Client: This site on UPF0122 protein BN491_01321, from Eubacteriales, mixes greasy helical side chains with charged ones. How does a nanobody cover the first kind while accommodating the second?

The target sequence is: MQNKLELSLLIDYYGAFLTDNQCEMLKLNCEEDFSLAEIAEQKGISRQGVRDALQRGEKILLEMEEKLGLAARDRRLKVLIAELSAEVRRCTFNEAARERINTLLSQLTEITEGKDGI

The starting nanobody is: QVQLQESGGGLVQAGGSLRLSCAASGTIYDSVPDGWYRQAPGKQREWVAGIHKWLPIIYADFVKGRFTISRDNAKNTVFLQMNSLKPEDTAVYYCNRIFTYDTRWQNPWGKGTQVTVSS

The predicted pose of the binder on its target:
Amino acid sequence: MQNKLELSLLIDYYGAFLTDNQCEMLKLNCEEDFSLAEIAEQKGISRQGVRDALQRGEKILLEMEEKLGLAARDRRLKVLIAELSAEVRRCTFNEAARERINTLLSQLTEITEGKDGI
Amino acid sequence: QVQLQESGGGLVQAGGSLRLSCAASGTIYDSVPDGWYRQAPGKQREWVAGIHKWLPIIYADFVKGRFTISRDNAKNTVFLQMNSLKPEDTAVYYCNRIFTYDTRWQNPWGKGTQVTVSS
């Protein structure tokens, strides 16, 4: 369960490093919850072929996260933004400063939620 | 709309070198390529190398130190220096945006540049 959820998140960061075949099969298995047999039937290939593609794609996703750490970095940024937001709420600012700070916090949140590319 | 043009391929003997270039034209700011792919006959396109301003440069395992990716941000051009070429490197090489969470944000693929390595 957690392995599929983690892999699904990693596709969001590293899908461009997968072949089209690997990416599609990982999405079917991890996001759509298709079994190996269901994927094999749909794609017209053997179950072992599906297993091989999933294993190679998983290896790529895990290696990219090990080398680049983008998912972990975004997770850390989200925690820090949440802590910063809470601290800002405890402070008193003039109206113009508060507006500027809230705008900056909103922009940081949009960046960490993957609205644009890396 | 960004158009990608790969160049620099050719026929070379095993052990030789080639330098590939990729230029982007049109609306180029957010669509500048930052990676290389290749596609050998009968195989799916696979990543080769990626270069991003704020991340480590990365290479596929099969590169094994033989290729070097570089970038000229002022000219929106990415390069791939390929040394110690092997027949297995024979493929059409493509550039594209590789540091993206959604492949819909990649540019339309160019024609690529053919690299042929004879033994």

Consultant: Every structure and binding outcome here is computed, and none is measured. Numbering runs sequentially along each chain, without an antibody scheme.

At the start, the binder's W47, I58, I98 and F99 surround target F17, while its L55 and P56 rest on target L70 and L68. Binder Y37 and Q44 supply hydrogen bonds. Each mutant is compared with the parent sequence, the best design so far.

Client: Is the T103G mutant worse at binding than the parent sequence?

Consultant: Yes, predicted to be far worse. T103, in the binder's CDR3 loop, lies against target A16, and the mutant has no reliable docked position. Glycine removes that side chain and may loosen the loop in this sequence.

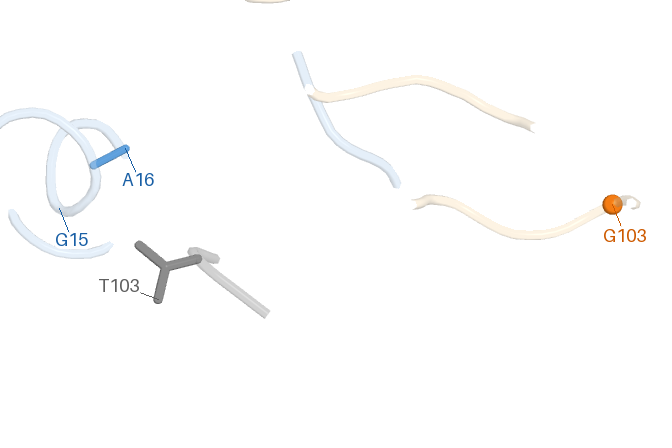
T103G overlaid on the parent's pose near target G15 and A16, with the old side chain gray, the new orange and target residues blue. These views use one predicted model apiece and draw its polar contacts as dashes; the text counts only contacts that most of the models share.

Client: Could H52F+I98F give a tighter hold?

Consultant: No, a far looser one is predicted, with no dependable pose. Binder H52 in CDR2 only grazes target I118, whereas I98 in CDR3 nestles against target A16 and F17. A ring might crowd that spot, but either replacement could be responsible.

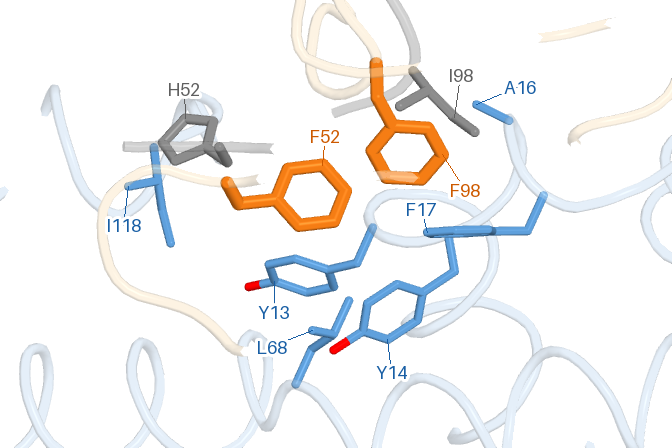
H52F+I98F near target A16, F17 and I118.

Client: Tell me what I98R+F99Y does to affinity.

Consultant: It lowers predicted affinity sharply, and docking becomes uncertain. Both original binder residues touch target F17. Adding a charge and a hydroxyl probably suits that oily surface poorly.

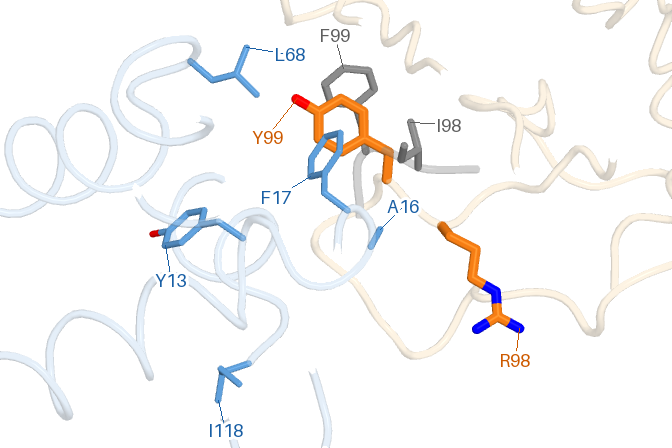
I98R+F99Y near target Y13, A16 and F17.

Client: Does I98A alone bind worse than the parent sequence?

Consultant: Yes, far worse in the prediction, with no trustworthy placement. Alanine is still nonpolar but probably too short to cover target A16 and F17 as isoleucine does.

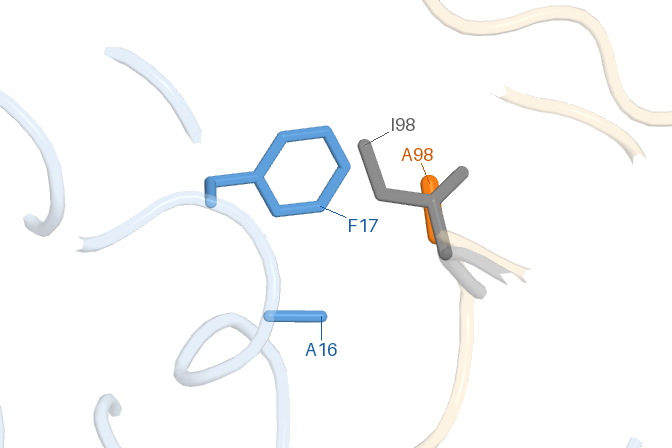
I98A beside target A16 and F17.

Client: Could I98A+F99T tighten the grip?

Consultant: No, the modelled grip is much looser and the pose unresolved. Two binder side chains on target F17 shrink. Since I98A does comparable harm alone, this says little about threonine.

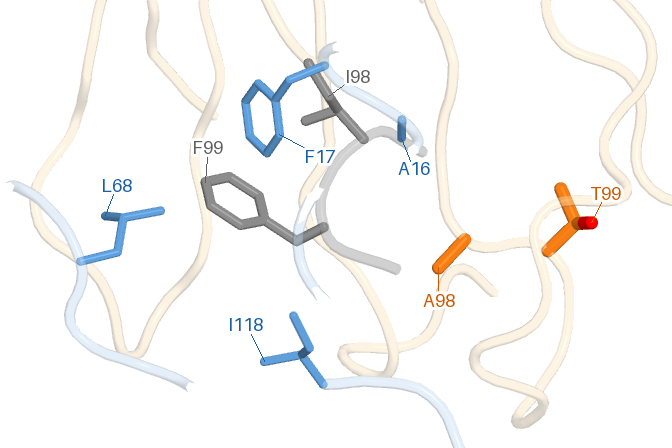
I98A+F99T overlaid on the parent's pose near target A16, F17 and L68.

Client: What does R97G do to affinity?

Consultant: It greatly lowers predicted affinity, leaving no convincing pose. Binder R97 only brushes target G117, so contacts don't explain this. It may support CDR3 from the loop's base.

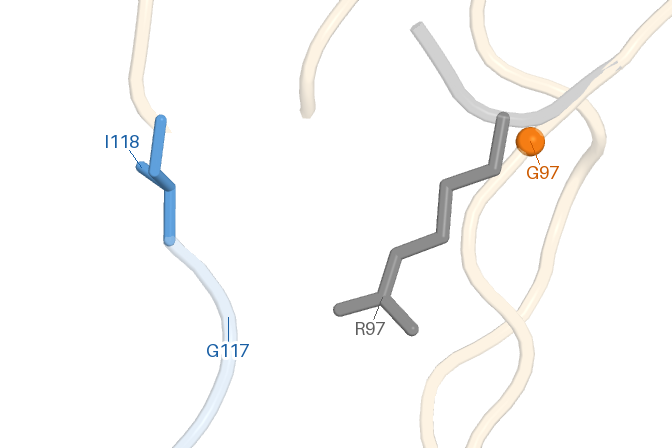
R97G overlaid on the parent's pose near target G117 and I118.

Client: Is T100W+Q106R a worse binder than the parent sequence?

Consultant: Yes, it is predicted to be worse. In CDR3, T100 skims target Y13 and A16, while W100 reaches target L70. Binder position 106 grazes A16 either way. However, binder I98 and T103 both lose their packing on A16, which may outweigh the new contact.

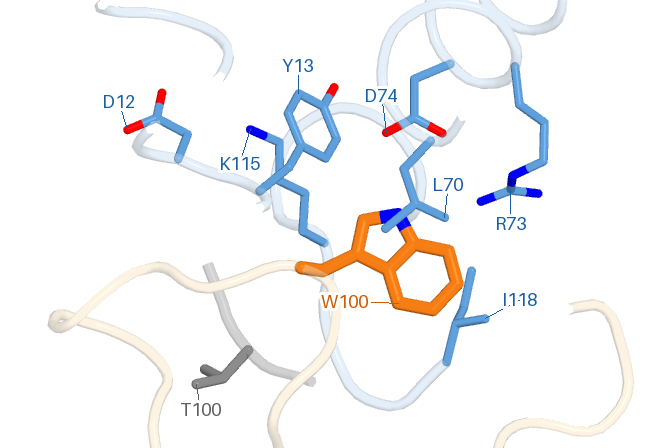
T100W, from T100W+Q106R, near target Y13, L70 and R73.

Client: Could F99V strengthen the hold?

Consultant: No, the expected hold is much weaker, with no reliable arrangement. Valine keeps binder position 99 greasy, so the loss suggests that target F17 needs the reach or flat face of phenylalanine.

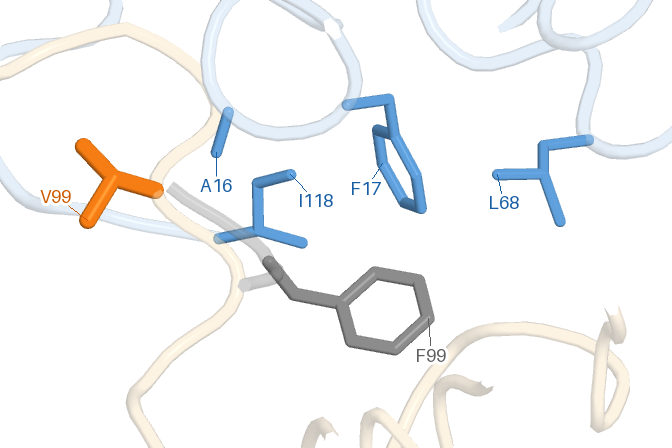
F99V overlaid on the parent's pose near target A16, F17 and L68.

Client: Tell me how T100K affects affinity.

Consultant: It lowers the predicted affinity. The lysine only grazes target D12 and Y13, forming no salt bridge, and the binder shifts. Its Q44 gains a hydrogen bond to the target D20 backbone but stops packing on T19. Binder Y37 loses its bond to target A16, and binder I58 leaves target L68.

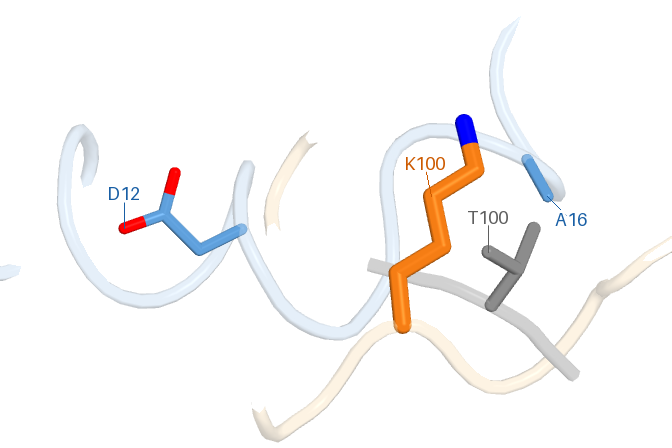
T100K near target D12 and A16.

Client: Is K53R worse at binding than the parent sequence?

Consultant: No, it is predicted to be better. Neither lysine nor arginine at this CDR2 position touches the target consistently, so contacts don't explain the gain. K53R joins the parent sequence.

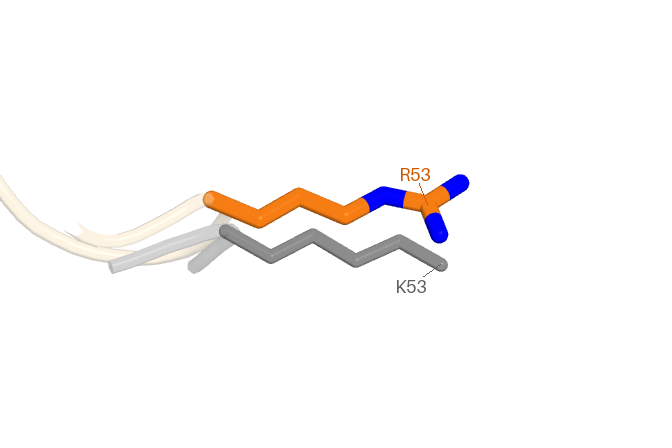
K53R, with no target residue close enough to be drawn.

Client: With R53 in place, could T103G give a tighter hold?

Consultant: No, a far looser hold is again predicted. Binder T103 still rests on target A16 in the parent, and the glycine mutant has no dependable pose.

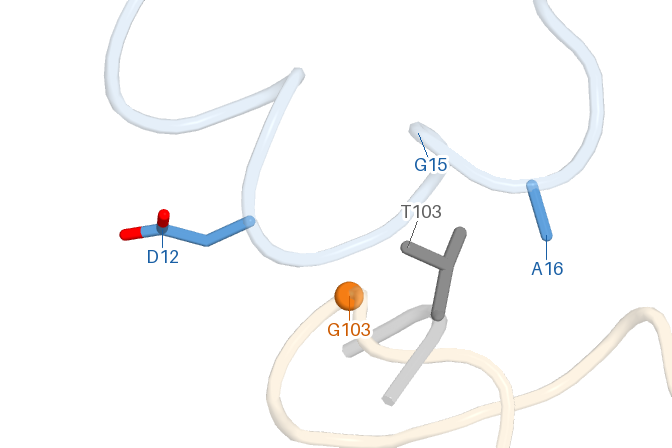
T103G overlaid on the parent's pose near target D12, G15 and A16.

Client: What does W105K do to affinity?

Consultant: It raises predicted affinity. In CDR3, W105 lies against target D116, whereas K105 hydrogen-bonds to the target K115 backbone. A flexible, charged side chain plausibly suits this polar stretch better than a large ring. The parent sequence now carries K53R+W105K.

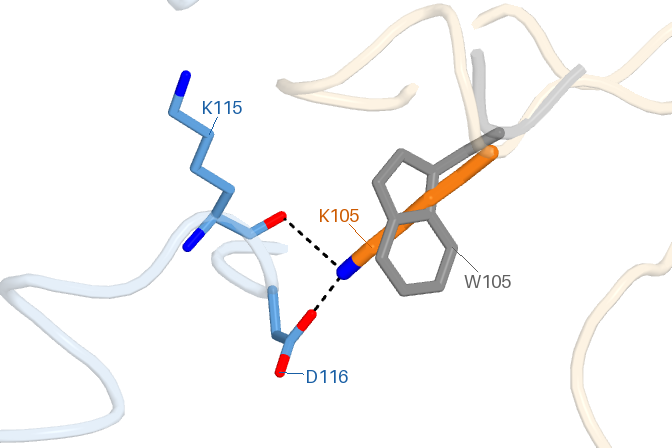
W105K beside target K115 and D116.

Client: Does T100R+D102G bind worse than that parent?

Consultant: Yes, far worse by prediction. Binder T100 makes only glancing contacts, and D102 no steady ones. R100 forms a salt bridge with target D74, packs on Y13 and G114, and bonds to the Y13 and T112 backbones. G102 bonds to the target D12 backbone. But the pose moves, breaking the hydrogen bonds from binder Y37 to target A16 and binder Q44 to target T19. The new bonds apparently don't compensate.

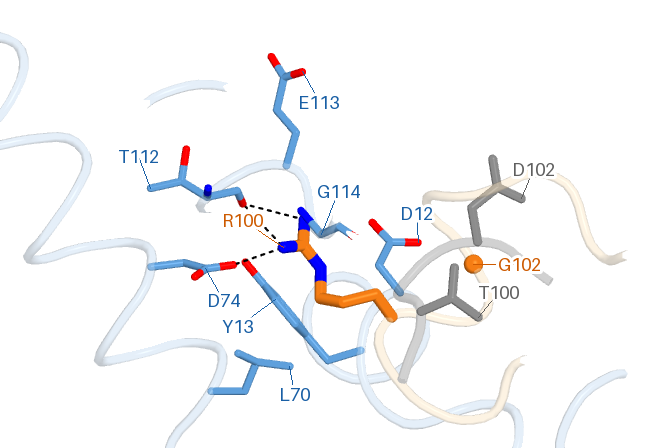
T100R+D102G near target D12, Y13 and D74, with the old binder overlaid on the new pose.

Client: Could I58V+T103G tighten the hold?

Consultant: Yes, a tighter hold is predicted. In CDR2, V58 keeps isoleucine's contacts with target F17 and L68 and adds K67. Binder P56 gains packing on target L68, and binder Y101 on target L70. G103 gives up target A16, binder K105 loses its hydrogen bond, and binder F99 and Y101 leave target I118.

The smaller valine may let the binder settle closer, but it is never tested alone, and W105K has also arrived since the last T103G mutant. Glycine's effect evidently depends on context. Both replacements enter the parent sequence.

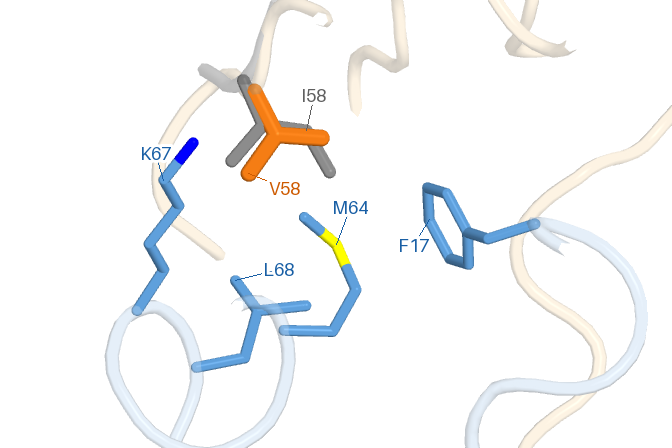
I58V, from I58V+T103G, near target F17, M64, K67 and L68.

Client: Tell me what Y101R does to affinity.

Consultant: It leaves predicted affinity about unchanged. Binder Y101 packs on target Y13 and L70. In a shifted pose, arginine keeps Y13, loses L70, touches G114 and I118, and forms salt bridges with D12 and D74. Charge pairing seems to offset the lost packing, and the parent keeps tyrosine.

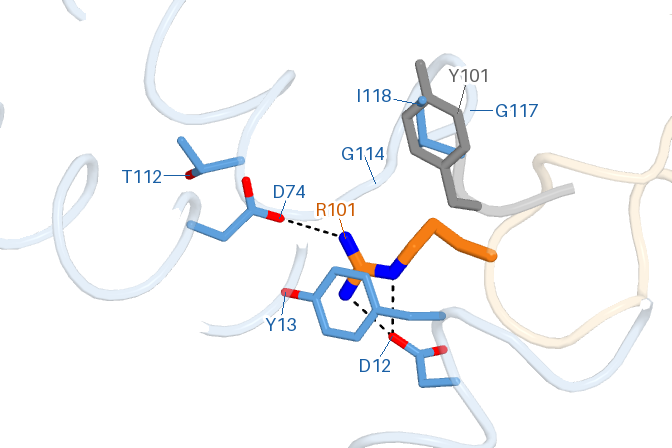
Y101R near target D12, Y13 and D74.

Client: Is I98S+G103I worse at binding than the parent sequence?

Consultant: Yes, predicted to be far worse. Binder S98 keeps target F17 but loses A16, which binder I103 now touches. The pose shifts, with binder V58 trading target F17 for M64 and binder Y101 leaving target L70, though binder D61 gains a salt bridge to target K59. Harm from a small residue at 98 would fit I98A, but these two replacements aren't separated.

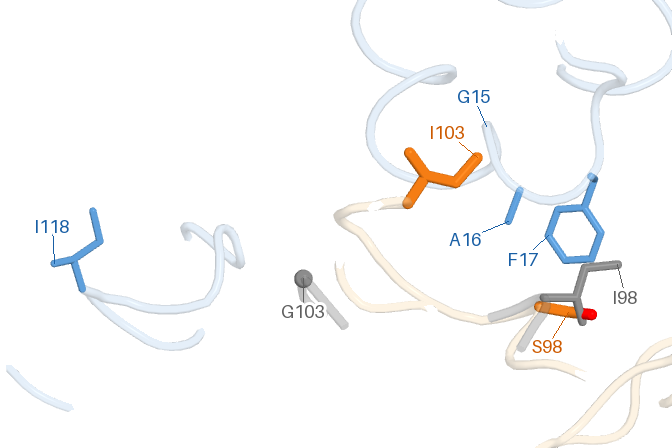
I98S+G103I near target G15, A16 and F17.

Client: Which design is best overall?

Consultant: The one carrying K53R+I58V+T103G+W105K, predicted to bind far better than the start, with a confidently modelled interface.

Its sequence is: QVQLQESGGGLVQAGGSLRLSCAASGTIYDSVPDGWYRQAPGKQREWVAGIHRWLPIVYADFVKGRFTISRDNAKNTVFLQMNSLKPEDTAVYYCNRIFTYDGRKQNPWGKGTQVTVSS

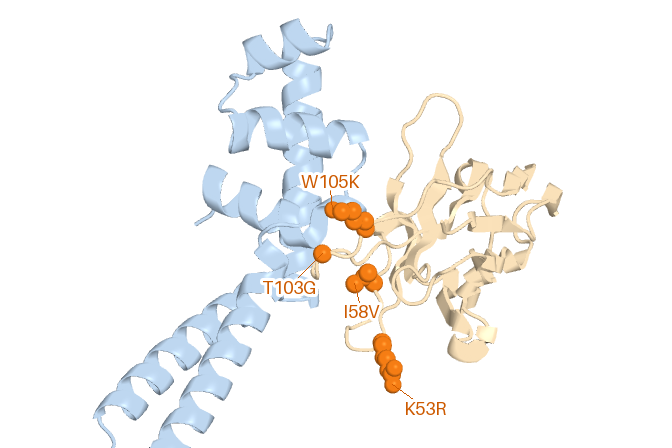
The final complex, with the target pale blue, the binder pale orange and side chains that differ from the start as orange spheres.

Client: So what does this target want from a binder?

Consultant: The predictions favor nonpolar cover around target F17, supplied by binder W47, V58, I98 and F99, with branched isoleucine at 98 and an aromatic ring at 99. Binder L55, P56 and Y101 extend that cover over target L68, L70 and Y13, although arginine does about as well at 101. At the edge, they favor keeping the hydrogen bonds from binder Y37 to the target A16 backbone and from binder Q44 to target T19 and N21.

They also favor binder R53, R97 and K105, despite little direct contact, and G103 only alongside the other retained replacements. They disfavor shrinking binder 98 or 99, long or bulky side chains at 100, and new salt bridges gained at the cost of the established contacts.